The binder covered a surface of the target, an HD domain-containing protein from Elusimicrobia bacterium RIFOXYA2_FULL_53_38, made up of helices, short strands and the loops between them. Several arginines lay across it, offering both positive charges and long side chains to lean against. The binder was a helical miniprotein of 93 residues. All structures and outcomes here came from a structure prediction model, and real binding may differ.

Target sequence: MKTSKNSRFEKAADWYELLVCADKPSIDLERLSGGGKLSTHPELSALIGCQQDPVWHPEGDAWAHTLLCLDSFAAERVGDEREDYIVGLAVLCHDMGKPATTRPHEGRITSRGHEGAGEVPARAFLSRTGVLPEIMESVIPLVLCHMRPEQLYNAKSSDSAVSRLARAVGGRLDRLVRVCRADKGGRGLSGQPVFPAGEWILEKHRQLNTDLKK

Starting binder sequence: MFEEAAEYLLNLYKDDPGAIAYIRAQMKKAKEGDEALLDAMEVIRAVAREALKEKAEKVKRTGSEQAKRYVKALEKILKDLKSAIEEKEKAMQ

Modelled complex:
């Protein structure tokens, strides 16, 4: 039986209120998902039961991970509604590629390429909810690139690689780092998350911008 | 050299359709221009680094001779990719 409770979160205004205002977004979204009632948003429904490697993700499936990421994001809002909305949408959407890419591999669970595979489902979700094209085009690069800061950091990549990443996200490495920090905060690992790749990226970006202005 | 590295990884991950699709997407992107090639090389470096980590762990756990050959090849790929990236970046400045 369909209830009026499922009509919440069908439109962009409901998501805006959640992402900009809710102290703990997971509470509202757990109520929505608690009866399998995400039927109008298949991209989010697909995260329920989407298995993750238990060593890296003791929090459970990709939906549980997304909820924790949103709570981590909410705890670090900057108070600019447009910025929080864009980053919050990117956090909500960042793992939408996992259902299509998650598989067992050599005794582990992997999701190689999920950031790239997330573009189509993220665009479908954002379009269906009526998110404005300008906002969508700010969000999608963050989804596509959310694995890149850690990849570049671990590989000790060049200043030029950081500059290319900055261009790929419209100059907004600050938005990208916020997404990645929320992603790290959504892992069910003990202690406070440490994100040295984010610090490294932002420092490199500051240095490059200072040099280029000269 | 990028294509050789990508083909090696395609064979290494031949039973992983998601990895294959990911690597093939980088090969297609690499044809779009110099900056796209550099970005694709960075992604392929990241894939090779993870593969090296996995195979090195298997060597330590089992002593597998096949895993040792993978480690040697992946170390060469990572060295060659890093050099190719540096050379290309210099040429573009």
């Amino acid at each position: 039986m369909k209830t009026s409770k499922n009509s919440r979160f069908e439109k962009a205004a409901d998501w805006y209120e959640l992402l900009v205002c809710a102290d703990k977004p997971s509470i509202d979204l757990e109520r929505l998902s608690g009866g399998g009632k995400l039927s109008t948003h298949p991209e989010l429904s697909a995260l329920i039961g989407c298995q993750q490697d238990p060593v890296w993700h003791p929090e459970g499936d990709a939906w549980a991970h997304t909820l924790l990421c949103l709570d981590s994001f909410a705890a670090e809002r900057v108070g600019d509604e447009r910025e929080d909305y864009i980053v919050g949408l990117a956090v909500l959407c960042h793992d939408m590629g996992k259902p299509a890419t998650t598989r067992p591999h050599e005794g582990r669970i992997t999701s190689r390429g999920h950031e790239g595979a997330g573009e189509v489902p993220a665009r479908a979700f954002l379009s269906r909810t009526g998110v404005l094209p300008e906002i969508m085009e700010s969000v999608i690069p963050l989804v596509l690139c959310h694995m890149r800061p850690e990849q570049l950091y671990n590989a000790k990549s060049s200043d030029s690689a950081v500059s290319r990443l900055a261009r790929a996200v419209g100059g907004r490495l600050d938005r990208l780092v916020r997404v990645c920090r929320a992603d790290k905060g959504g892992r069910g690992l003990s202690g406070q998350p440490v994100f040295p790749a984010g610090e490294w990226i932002l420092e490199k970006h500051r240095q490059l911008n200072t040099d280029l202005k000269k | 050299m990028f294509e050789e590295a990508a083909e090696y990884l395609l064979n290494l991950y031949k039973d992983d359709p998601g990895a294959i699709a990911y690597i093939r997407a980088q090969m297609k992107k690499a044809k779009e221009g110099d900056e796209a090639l550099l970005d694709a090389m960075e992604v392929i470096r990241a894939v090779a680094r993870e593969a090296l980590k996995e195979k090195a762990e298997k060597v330590k756990r089992t002593g597998s001779e096949q895993a040792k050959r993978y480690v040697k090849a992946l170390e060469k790929i990572l060295k060659d990719l890093k050099s190719a990236i540096e050379e290309k970046e210099k040429a573009m400045q």

Every change was made to the binder, and each step was compared with the working design, the best one up to that point.

The first step combined E35A and R49H, and predicted affinity was far lower. Both positions lay in the binder's third helix. E35 had formed a salt bridge with target R167 and rested against target R164, whereas alanine only grazed R164. R49 had lain along target N154 and A155, hydrogen bonding to the N154 backbone, but histidine hardly reached N154. Both shorter side chains gave up contacts, so the loss could not be assigned to either alone.

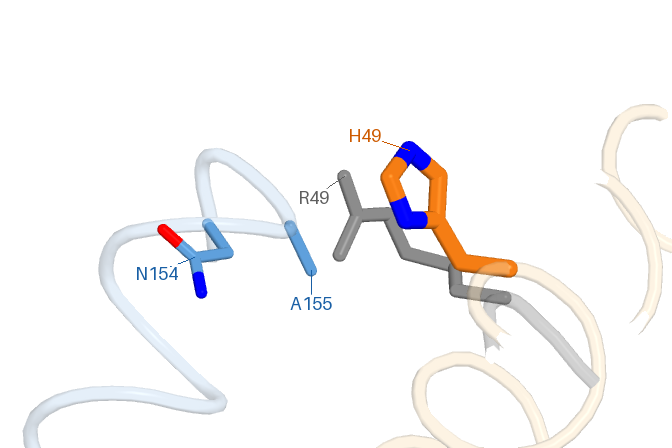
R49H beside target N154 and A155, with the old side chain in gray, the new one in orange and target residues in blue. Throughout, dashed lines are the polar contacts of just the one model drawn; some don't hold up in repeat predictions, and the text doesn't count them.

Next came L38Q, also in the third helix, which the calculation strongly disfavored. Leucine had rested against target R164, and glutamine still did. The contacts did not explain so large a loss, though a nonpolar side chain may suit the hydrocarbon part of that arginine better than an amide does.

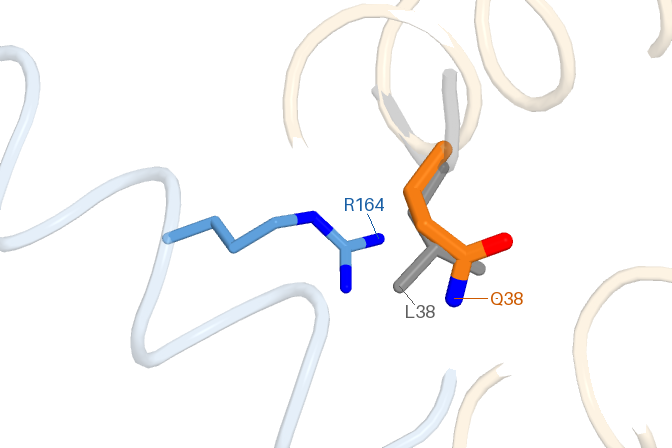
L38Q next to target R164.

With E35K, predicted affinity fell sharply. The model could no longer place the binder reliably, so the lysine's contacts were unknown. The glutamate had paired with target R167 and touched target R164, and putting a positive charge beside these arginines probably turned attraction into repulsion.

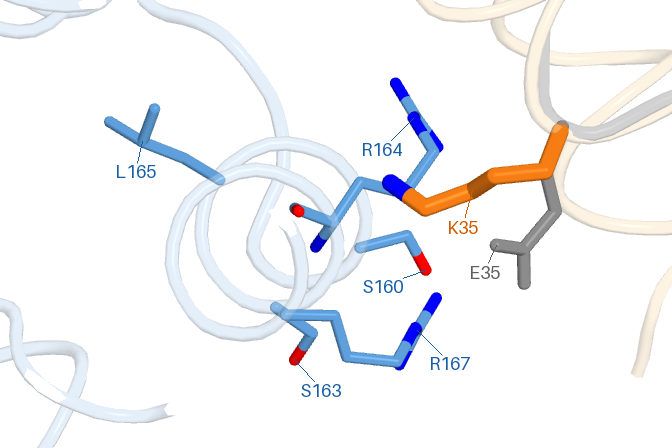
E35K laid onto the earlier design's pose, near target S160, R164 and R167.

Y22R and E89L together were heavily disfavored by the calculation, and no dependable complex emerged. Y22, in the second helix, had covered target R112 and G113 and hydrogen bonded to target E115. E89, in the fourth, had made a hydrogen bond to target S158 and a salt bridge with target R164. Leucine could supply neither of those bonds, and arginine at 22 would bring like charge toward R112. Either might have been responsible.

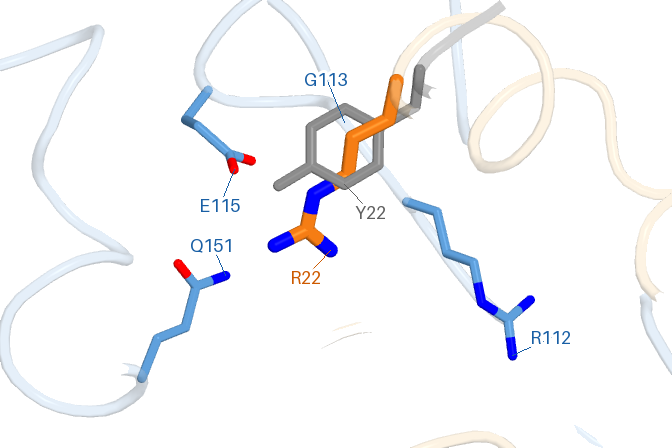
Y22R laid onto the earlier design's pose, with target R112, G113, E115 and Q151.

The following step paired E35Y with E42D, and predicted affinity was higher. Tyrosine gave up the salt bridge to target R167 but lay against that residue. In the third helix, E42 had touched target L152 and hydrogen bonded to target S157, while the shorter aspartate formed a salt bridge with target R164. Elsewhere, binder K58 paired with target E106, and binder K29 no longer sat close to the like charge of target R148. The gain could not be divided between the changes, and both entered the working design.

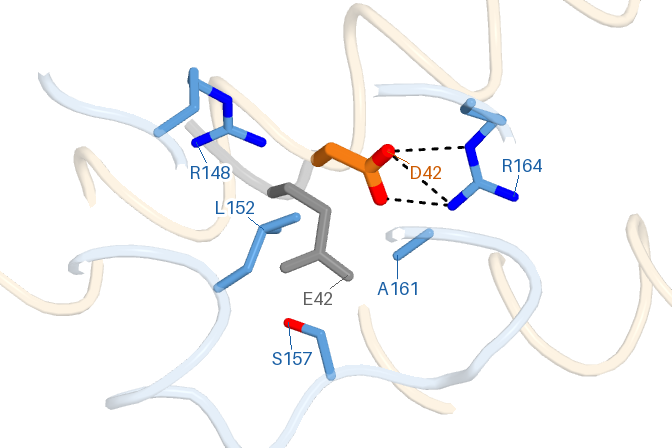
E42D among target R148, L152, S157, A161 and R164.

Making L38M, D42V and R61I at once gave a much lower predicted affinity, with no trustworthy placement of the binder. Valine could not keep the salt bridge from D42 to target R164, and methionine altered the side chain resting on that same arginine. R61, further along the third helix, had made no lasting contact with the target. Disruption around R164 was a plausible cause, though it was not isolated.

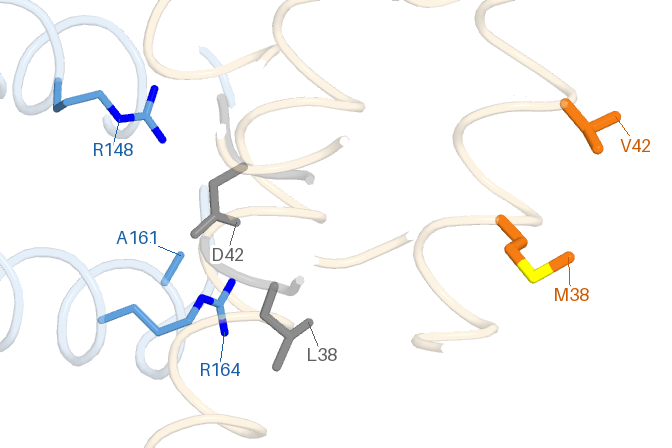
D42V and L38M laid onto the earlier design's pose, near target R148, A161 and R164.

Y13W, in a binder loop, was favored by the calculation. Tyrosine and tryptophan both lay against target R112, and the only other difference was the loss of a hydrogen bond from the backbone of binder D15 to target R103. The contacts therefore did not account for the gain, although the larger ring may have offered the arginine a broader face. W13 was carried forward.

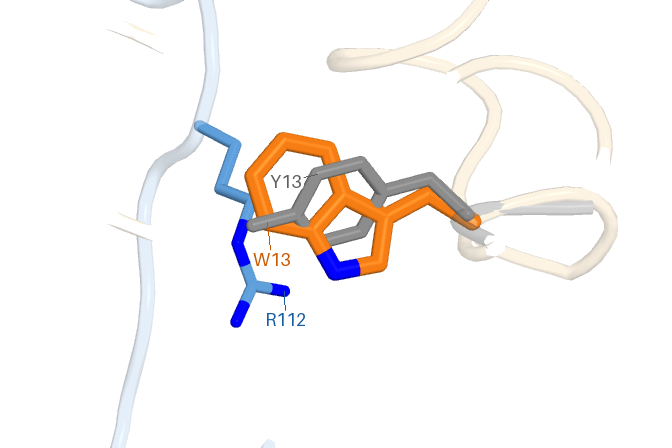
Y13W against target R112.

Predicted affinity was lower after V43T, in the third helix. Valine had made a nonpolar contact with target R148, and threonine, of similar size, hydrogen bonded to it instead. A new hydrogen bond need not be a net gain, because both partners must give up bonds to water, and here the valine's contact appeared to be worth more.

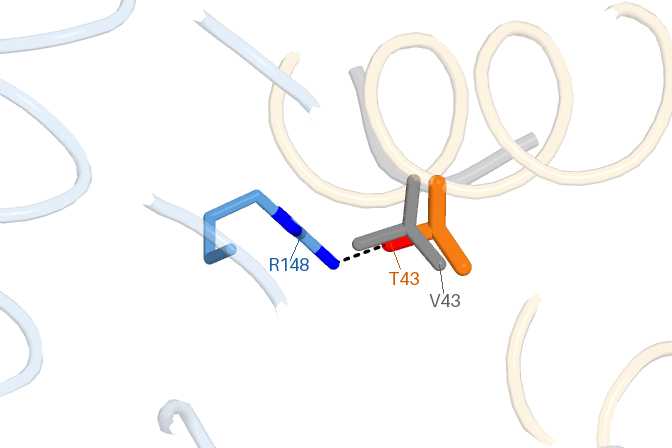
V43T beside target R148.

The calculation strongly disfavored E54A. From the third helix, the glutamate had formed a salt bridge with target R112, while alanine kept no consistent contact with the target. Since this change came alone, it pointed to the acidic side chain as an important anchor.

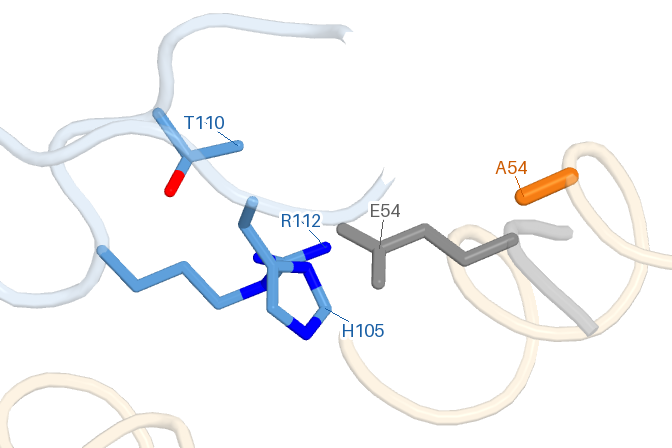
E54A with target H105, T110 and R112.

Y22H, Y35E and D39N came together and raised predicted affinity. Histidine kept the contact with target G113 but lost the tyrosine's contacts with target E115 and G116. Restoring E35 brought back the salt bridge with target R167 and the contact with target R164. In the third helix, D39 had by then been paired with target R148, and the neutral asparagine rested against R164 instead. The restored bridge may have helped, but no change could be credited separately. All three joined the working design.

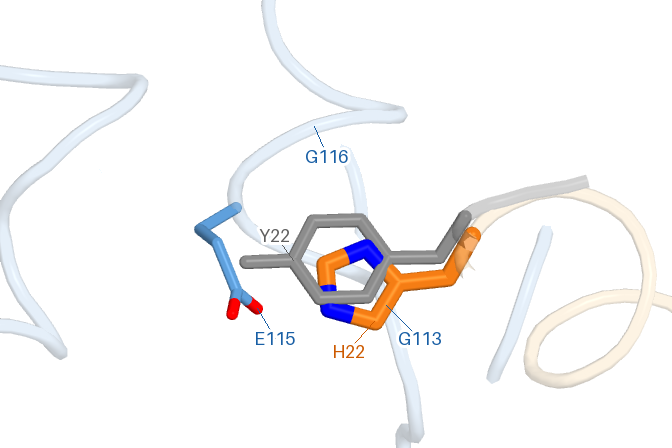
Y22H near target G113, E115 and G116.

For A46L, R49L and E89W, predicted affinity was far lower and the binder's position became uncertain. A46, in the third helix, had sat against target Q151, where leucine may have been too bulky. The other replacements could not reproduce the hydrogen bond from R49 to the target N154 backbone, or the bonds from E89 to target S158 and R164. Crowding and lost polar contacts were both possible causes.

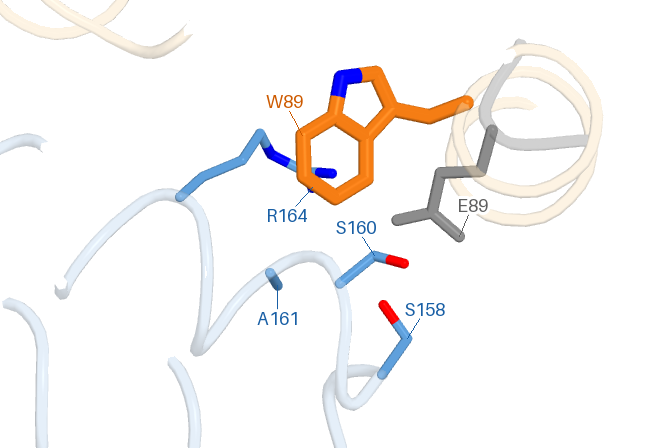
E89W laid onto the earlier design's pose, among target S158, S160, A161 and R164.

The combination of W13Y, L38N and R45Y was disfavored by the calculation. Y13 still touched target R112, and N38 still touched target R164. Tyrosine at 45, in the third helix, stayed against target A155 but lost the arginine's hydrogen bond to its backbone. Binder K82 took up a bond to that backbone and binder N39 gained one to R164, while binder E54 lost one to target H105. The decline agreed with the earlier preferences for W13 and L38, although this second amide at 38 came with a milder loss than glutamine had.

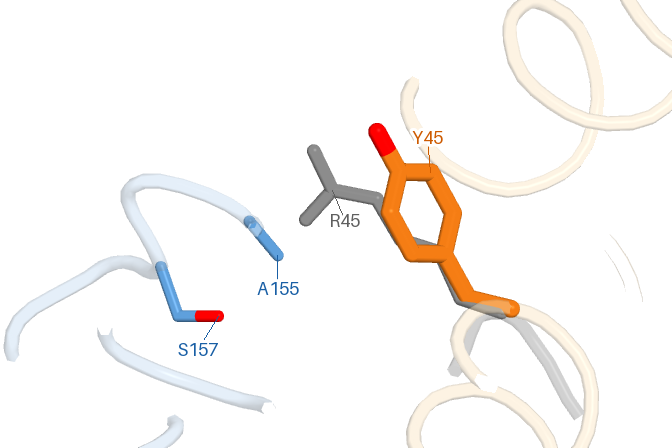
R45Y beside target A155 and S157.

D42M with E54L lowered predicted affinity greatly, leaving no reliable model of the complex. D42 had paired with target R164, and E54 had paired with target R112 and hydrogen bonded to target H105. Nonpolar side chains could make none of these bonds. Leucine would have removed the like charge near target E106, but any such relief was evidently insufficient.

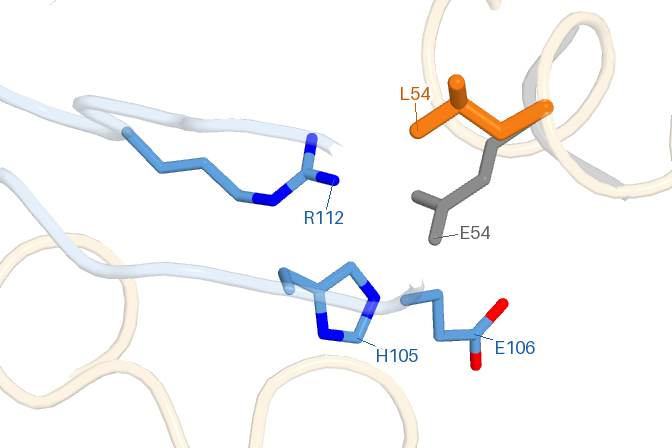
E54L laid onto the earlier design's pose, with target H105, E106 and R112.

Another step brought D16S, E54D and E89K, and it was strongly disfavored by the calculation, which could not settle on a binding position. D16, in a binder loop, had formed salt bridges with target R103 and R112, and serine lacked the charge for them. Aspartate at 54 kept its charge but had less reach toward R112. Lysine at 89 reversed the charge facing target R164. Any of these could have contributed.

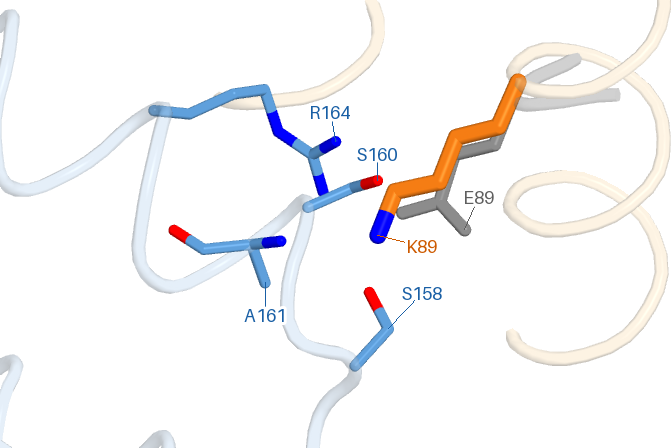
E89K laid onto the earlier design's pose, near target S158, S160, A161 and R164.

After W13Y, H22Y and R49M, predicted affinity was essentially unchanged. Y13 remained against target R112, and Y22 recovered its contacts with target E115 and G116, including the hydrogen bond to E115. Methionine kept the contact with target A155 but lost those with target N154. Gains and losses may have cancelled, but the backbone hydrogen bond from R49 was at least dispensable in this combination. The working design stayed as it was.

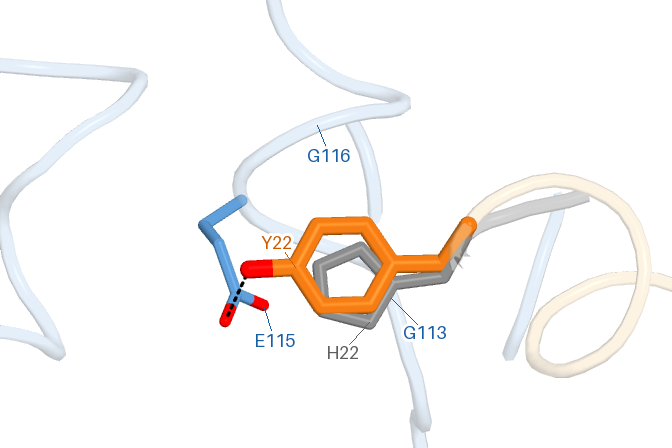
H22Y with target G113, E115 and G116.

K53G and E54L produced a far lower predicted affinity, and the model gave no credible arrangement of the pair. K53 had only brushed target W56, though glycine could also have loosened the binder's third helix. Leucine again removed the glutamate that had bonded to target R112 and H105, a likely cause given the result with E54A alone.

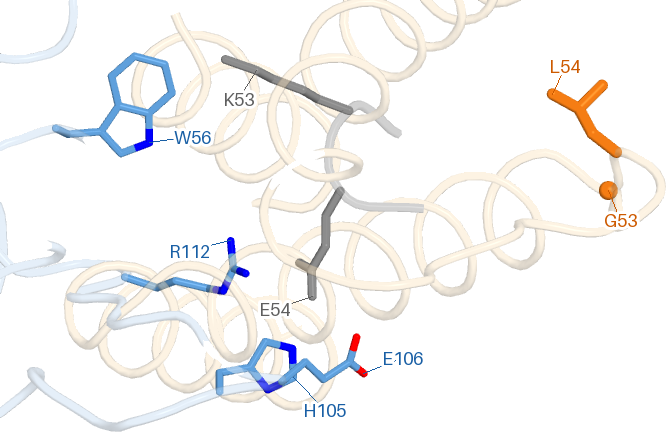
E54L and K53G laid onto the earlier design's pose, near target W56, H105, E106 and R112.

The best design overall was the one reached with Y22H, Y35E and D39N. It differed from the start by Y13W, Y22H, D39N and E42D, with position 35 back at glutamate. Its predicted affinity was far higher than that of the starting binder, and its interface was modelled with confidence.

Final binder sequence: MFEEAAEYLLNLWKDDPGAIAHIRAQMKKAKEGDEALLNAMDVIRAVAREALKEKAEKVKRTGSEQAKRYVKALEKILKDLKSAIEEKEKAMQ

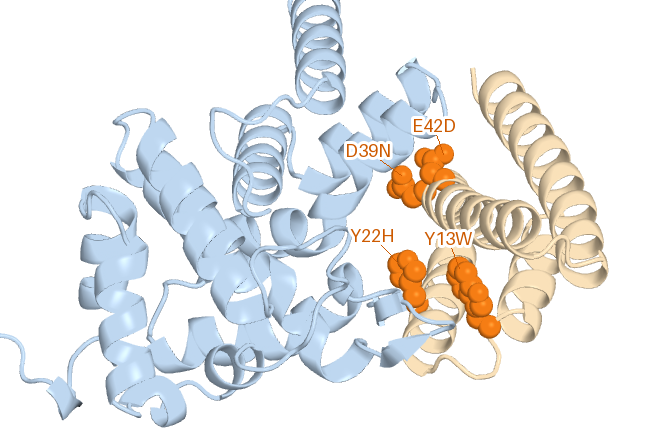
The whole final complex, with the target in pale blue, the binder in pale orange and side chains that differ from the start as orange spheres.

For this target, the predictions favored a binder that met its arginines with both acidic groups and close-fitting rings or nonpolar side chains. Around target R112, that meant binder E54 and D16 for salt bridges and a large aromatic at 13, preferably tryptophan. Around target R164 and R167, it meant binder E35, D42 and E89, with leucine at 38 and asparagine at 39. Valine at 43 was preferred against target R148. Between these regions, binder R45 and R49 bonded to the target backbone and the small A46 fitted against target Q151. Position 22 accepted histidine or tyrosine, and 49 tolerated methionine in one combination.

Single changes gave the clearest things to avoid: removing the acid at 54, placing a positive charge at 35, and exchanging L38 or V43 for a polar side chain of similar size. Replacing the acids at 16, 42 or 89 with neutral or basic residues was also disfavored by the calculation, though those changes always came with others.